Target, an HTH cro/C1-type domain-containing protein from Gammaproteobacteria: MNEIAEVLGKKIKLLRIEKDFTQLDLSFNAGINRTYLGKIERGEVNLTIDKLNNIANALGCKPSDILAAVGM

Starting antibody Fv: VH: EVQLVESGGGLVQPGGSLRLSCAASGFTLSSSFIHWVRQAPGKGLEWVAGIYPKRSFTYYADSVKGRFTISADTSKNTAYLQMNSLRAEDTAVYYCARLDLDLPWTFDYWGQGTLVTVSS VL: DIQMTQSPSSLSASVGDRVTITCRASQFDPDTYVAWYQQKPGKAPKLLIYGTSNLQSGVPSRFSGSGSGTDFTLTISSLQPEDFATYYCQQHNGNIYTFGQGTKVEIK

Computed backbone of the complex, before any changes:
Amino acid sequence: MNEIAEVLGKKIKLLRIEKDFTQLDLSFNAGINRTYLGKIERGEVNLTIDKLNNIANALGCKPSDILAAVGM
Amino acid sequence: EVQLVESGGGLVQPGGSLRLSCAASGFTLSSSFIHWVRQAPGKGLEWVAGIYPKRSFTYYADSVKGRFTISADTSKNTAYLQMNSLRAEDTAVYYCARLDLDLPWTFDYWGQGTLVTVSS
Amino acid sequence: DIQMTQSPSSLSASVGDRVTITCRASQFDPDTYVAWYQQKPGKAPKLLIYGTSNLQSGVPSRFSGSGSGTDFTLTISSLQPEDFATYYCQQHNGNIYTFGQGTKVEIK
């Protein structure tokens, strides 16, 4: 739980930074509350499949690209 | 004072095109979010499209996707809705509305609307 | 694809009445916040409640919002003459915004 959430959150943050997105930019584009995105990136919440898909779309990638960080 | 003024509405035939404008004052469009919400006569509110001008992110309701294009000219502090392939069901008062930066899912300021009528 | 269903579609009430309007989302979303708007004939909508339960600045305290999950409520504790209007709830999902169909509050 905690380890998986931390790996996914770190990957999301890295992809966001590569796009030169602020948390506001990503949260708006993904349709996610900005505070909740902060928790996601810090691994403090379990990311739902719906939110993962929205984040991936906002980052211009597939959910599988983010999930690859887990178990890689 | 925050103000939004819509213009460009009118009568157009089915299949026609029309461009709506939303002139903003009292805030900078480049640091805000602008949406279009329409209301058919005697009906409820329907979200149409939104733009985040800082990043040029655009979003559309399924009912208008492929036919409508939202854009912004930050130098004129104005957002636009280009409406193509218009249908009778697009007849509505079109409002532009600002999305609150502190609560980005809430429309805190609205214009008074511009009427679009699609009829033969 | 989340739909918002308001209940009732219309109601008649007297000044001083307590009025409750409900809004139901078709799907649960843990990140859901609901806004409530008031619209008078020929006027643009006006924001009343944001973030499900927060009162917008300048809105009288007789308005309140509550709810969680899929069920959300707007309450007017003591209806005033200026409150006869149509009320809309609104939510979002992935940058898609959905309004309820509206509730018309009329004088009895």

The site spans the target's helical and loop residues from D20 to Y36, plus K51 and N54. Numbering is sequential along each chain, not a standard antibody scheme. All structures and binding outcomes here are predictions from modeling, not measurements.

## Heavy-chain 55, light-chain 93

Heavy-chain R55 forms a salt bridge with target D25, hydrogen-bonds to the D20 backbone and rests against F21. Light-chain N93 has no stable contact. Do R55L and N93H reduce predicted affinity?

No, it seems steady, so the starting design stays. L55 keeps only the packing, while H93 hydrogen-bonds to target D50. Loss and gain may cancel.

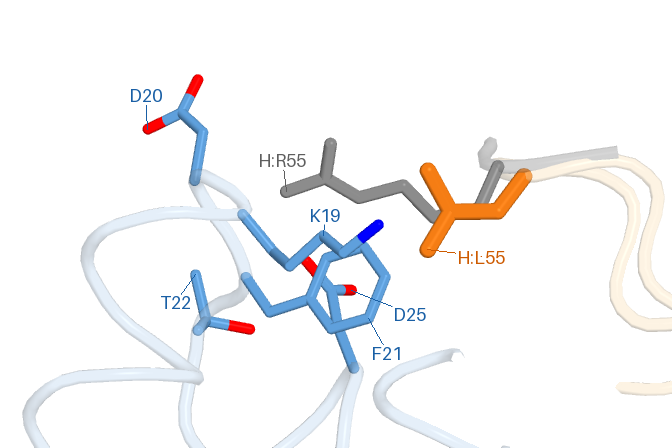
Heavy-chain R55L near target D20, F21 and D25, with the old side chain gray, the new one orange and target residues blue. These views use one predicted model apiece and draw its polar contacts as dashes; the discussion ignores those that don't recur across predictions.

## Heavy-chain 105, light-chain 95

Heavy-chain W105 lies against target F28, G31 and I32, and light-chain N95 hydrogen-bonds to the F28 and N29 backbone. What do W105R and N95H do to predicted affinity?

They raise it, making this mutant the best design so far. R105 hydrogen-bonds to the target backbone at S27, F28 and I32, and H95 at N29 and G31. Exposed carbonyls probably welcome these donors, though neither substitution can be credited alone.

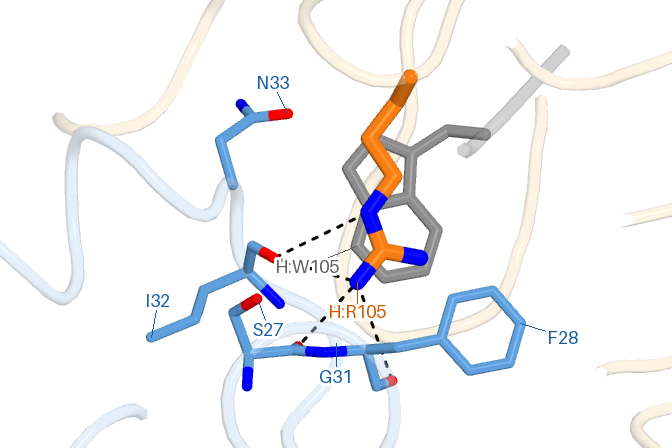
Heavy-chain W105R beside target S27, F28, G31 and I32.

## Heavy-chain 55 and 104

Heavy-chain R55 holds target D20, F21 and D25, while heavy-chain P104 grazes N33. Are R55K and P104Y likely to harm binding?

Yes, severely, by prediction. The mutant has no reliable modeled placement, so contacts cannot explain why.

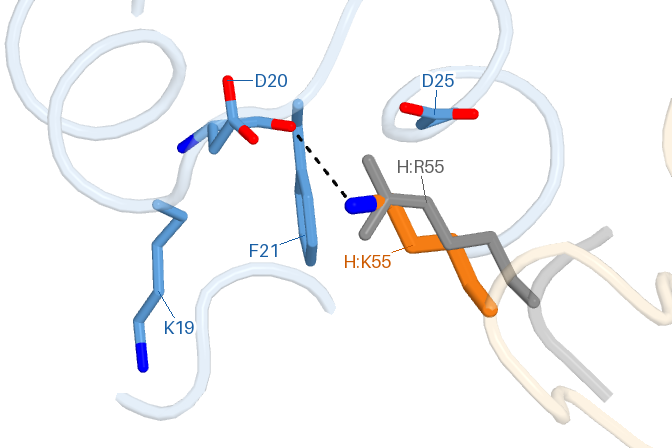
Heavy-chain R55K with target D20, F21 and D25.

## Heavy-chain 33 and 101

Heavy-chain F33 packs against target L24 and F28, and heavy-chain L101 only brushes L24 and R34. Do F33S and L101I reduce predicted affinity?

No, it seems to increase, and both are carried forward. S33 still touches F28, and I101 settles against L24 and F28. Removing the ring may make room for its neighbor.

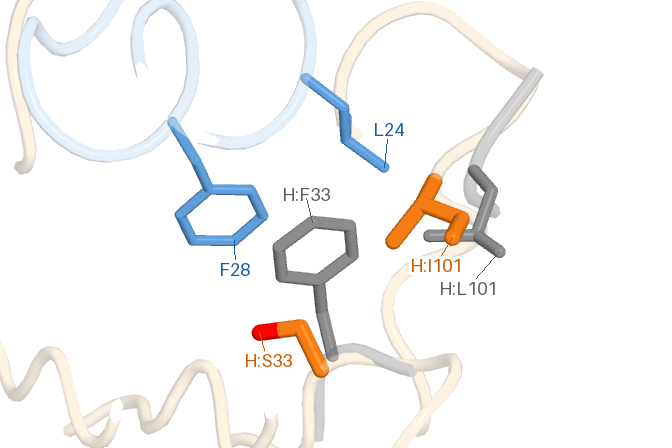
Heavy-chain F33S and L101I beside target L24 and F28.

## Heavy-chain 33 and 99

Heavy-chain S33 and L99 both touch target F28. What do S33A and L99S do to predicted affinity?

They lower it. A33 keeps its contact but S99 does not, suggesting that the ring loses useful hydrophobic cover.

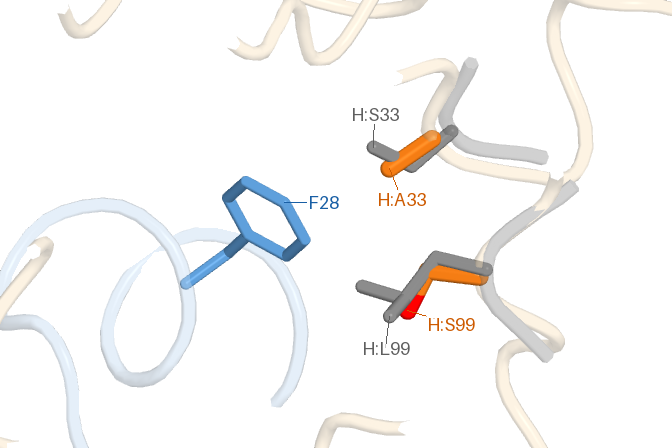
Heavy-chain S33A and L99S around target F28.

## Heavy-chain 101 and 104

Heavy-chain I101 sits against target L24 and F28, and heavy-chain P104 skims N33. Are I101T and P104V likely to harm binding?

No, they are predicted to be neutral, and neither is kept. T101 loses L24 while V104 packs against N33, perhaps an even trade.

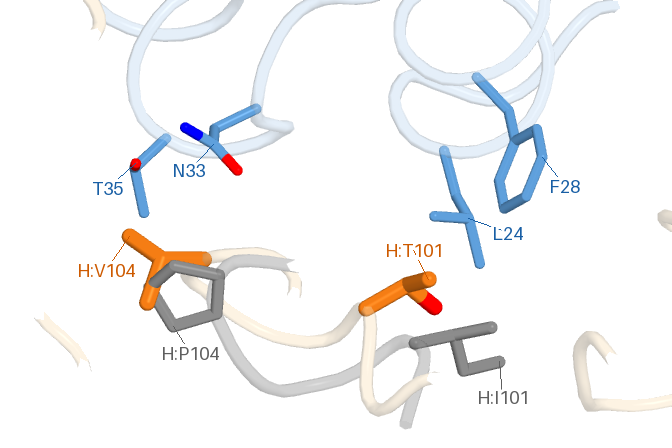
Heavy-chain I101T and P104V near target L24, F28 and N33.

## Heavy-chain 55 and 57

Beside heavy-chain R55 and its salt bridge to target D25, heavy-chain F57 touches F21 and N29. Do R55H and F57Y reduce predicted affinity?

Yes, it seems to decrease. H55 hydrogen-bonds to D25 but gives up the salt bridge and D20, and Y57 loses F21. Either loss could matter.

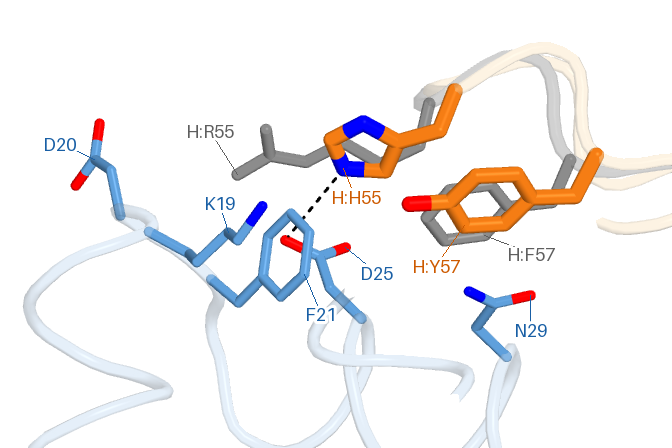
Heavy-chain R55H and F57Y near target D20, F21, D25 and N29.

## Light-chain 29 and 30

Light-chain D29 pairs with the charge of target K51, and light-chain P30 leans on Y36. What do D29T and P30T do to predicted affinity?

They lower it. T29 makes no lasting contact, and T30 trades Y36 for a backbone hydrogen bond to K51, probably poor compensation for a salt bridge.

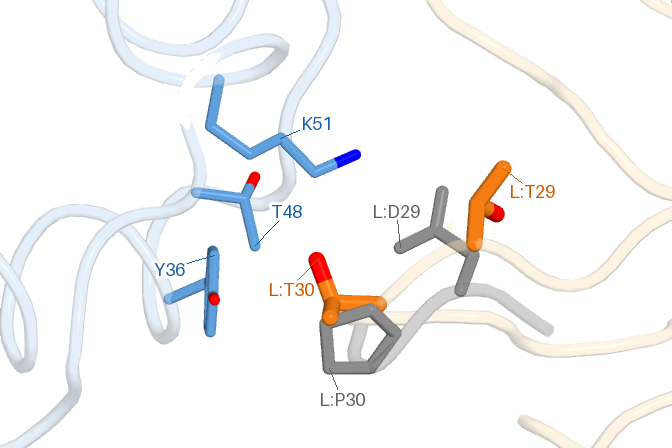
Light-chain D29T and P30T near target Y36 and K51.

## Light-chain 31 and 94

Light-chain D31 hydrogen-bonds to target N33 through both backbone and side chain, and touches Y36. Light-chain G94 grazes G31. Are D31Y and G94N likely to harm binding?

Yes, the predicted loss is large. N94 gains a hydrogen bond to target N54, but Y31 retains only Y36. The bulky ring probably cannot reproduce aspartate's close polar fit with N33.

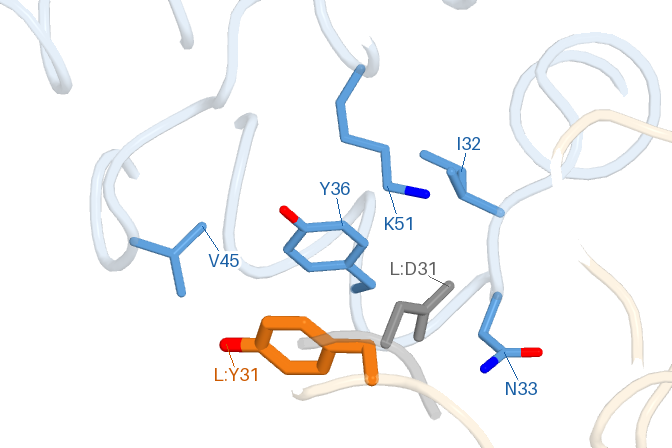
Light-chain D31Y beside target N33 and Y36.

## Heavy-chain 57 and 59

Heavy-chain F57 touches target F21 and N29. Heavy-chain Y59 packs against F28 and hydrogen-bonds to its backbone and to N29. Do F57Y and Y59H reduce predicted affinity?

Yes, it seems to fall. Y57 shifts from F21 to F28, and H59 keeps only packing, perhaps being too short for tyrosine's hydrogen bonds.

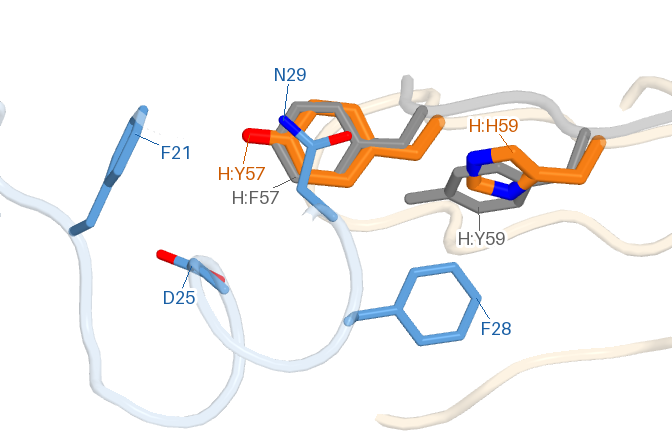
Heavy-chain F57Y and Y59H near target F21, F28 and N29.

## Heavy-chain 105, light-chain 29

Heavy-chain R105 hydrogen-bonds to the target backbone at S27 and I32, and light-chain D29 pairs with K51. What do R105L and D29L do to predicted affinity?

They lower it sharply. L105 touches only G31, L29 brushes D50, and light-chain D31 loses its hydrogen bonds to N33. Leucine offers neither donors nor charge, and the disruption appears to spread.

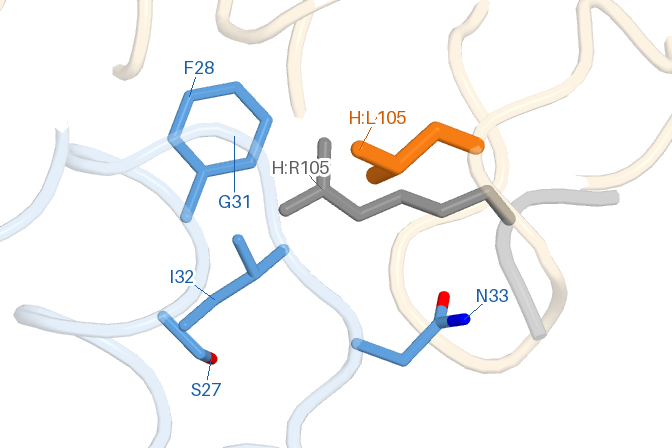
Heavy-chain R105L near target S27, F28, G31 and I32.

## Heavy-chain 101, light-chain 94

Heavy-chain I101 contacts target L24 and F28, while light-chain G94 scarcely reaches G31. Are I101L and G94S likely to harm binding?

No, they are predicted to help, giving a new best design so far. The restored leucine covers the same residues, while S94 hydrogen-bonds to target N54 and, backbone to backbone, to G31. These bonds plausibly explain the gain, though serine is not tested alone.

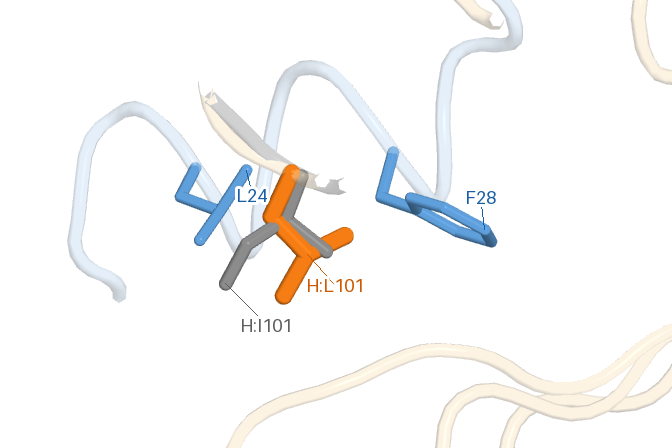
Heavy-chain I101L against target L24 and F28.

## Heavy-chain 105, light-chain 92

Heavy-chain R105 reaches the target backbone at S27, F28 and I32, and light-chain H92 rests on G31. Do R105N and H92F reduce predicted affinity?

Yes, it seems to drop. N105 bonds to N33 instead, F92 adds packing against I32, and light-chain S94 loses N54. Asparagine probably lacks arginine's reach.

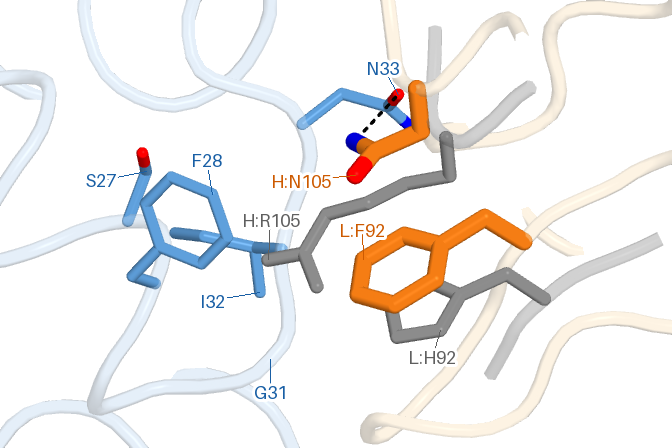
Heavy-chain R105N and light-chain H92F near target S27, F28 and G31 to N33.

## Heavy-chain 55, light-chain 95

Heavy-chain R55 engages target D20, F21 and D25, and light-chain H95 lies along N29 to G31. What do R55Y and H95N do to predicted affinity?

They lower it. Y55 hydrogen-bonds to D25 without a salt bridge, N95 bonds only to the F28 backbone, and heavy-chain Y59 loses its bond to N29. Both the lost charge and the lost packing may contribute.

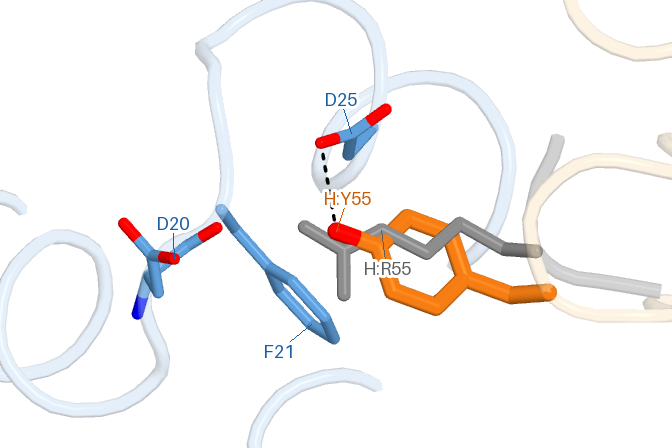
Heavy-chain R55Y beside target D20, F21 and D25.

## Heavy-chain 57 and 101

Heavy-chain F57 touches target N29, and heavy-chain L101 covers L24 and F28. Are F57M and L101P likely to harm binding?

Yes, they are predicted to be very harmful. M57 keeps N29, but P101 loses F28. That seems little for so large a drop, so proline may also strain the loop.

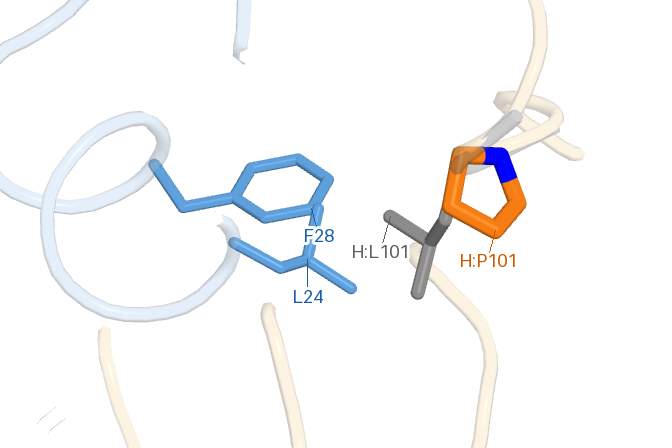
Heavy-chain L101P near target L24 and F28.

## What the target wants

The best design overall carries heavy-chain F33S and W105R with light-chain G94S and N95H, and is predicted to bind far better than the start.

Final sequence: VH: EVQLVESGGGLVQPGGSLRLSCAASGFTLSSSSIHWVRQAPGKGLEWVAGIYPKRSFTYYADSVKGRFTISADTSKNTAYLQMNSLRAEDTAVYYCARLDLDLPRTFDYWGQGTLVTVSS VL: DIQMTQSPSSLSASVGDRVTITCRASQFDPDTYVAWYQQKPGKAPKLLIYGTSNLQSGVPSRFSGSGSGTDFTLTISSLQPEDFATYYCQQHNSHIYTFGQGTKVEIK

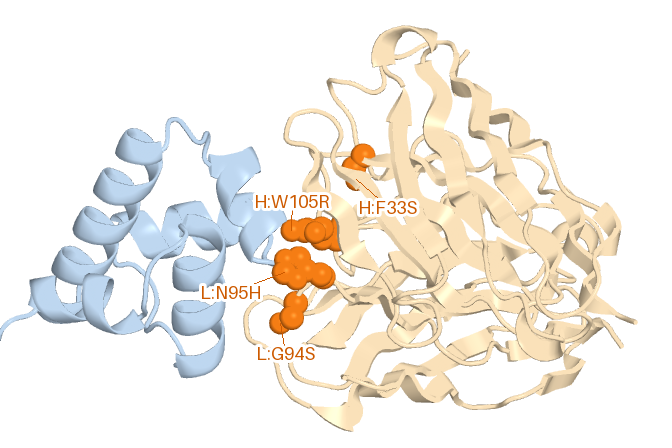
The final complex, with the target pale blue, the binder pale orange and side chains that differ from the start as orange spheres.

The predictions favor surrounding target F28 and L24 with heavy-chain Y52, Y59, L99 and L101, beside a small residue at 33. Along the target backbone from S27 to I32, they favor hydrogen-bond donors: a long arginine at heavy-chain 105 and histidine at light-chain 95. Light-chain D31 and S94 supply compact polar partners for target N33 and N54.

Around this core, opposite charges meet: heavy-chain K54 and R55 with target D25, heavy-chain D102 with R34, and light-chain D29 with K51. R55 may be replaceable, since one mutant with leucine there holds steady.

Because substitutions come in pairs, individual blame is uncertain. Still, the predictions argue against shortening heavy-chain 59, 99 or 105, placing tyrosine at 57 or proline at 101, and replacing light-chain D29 or D31.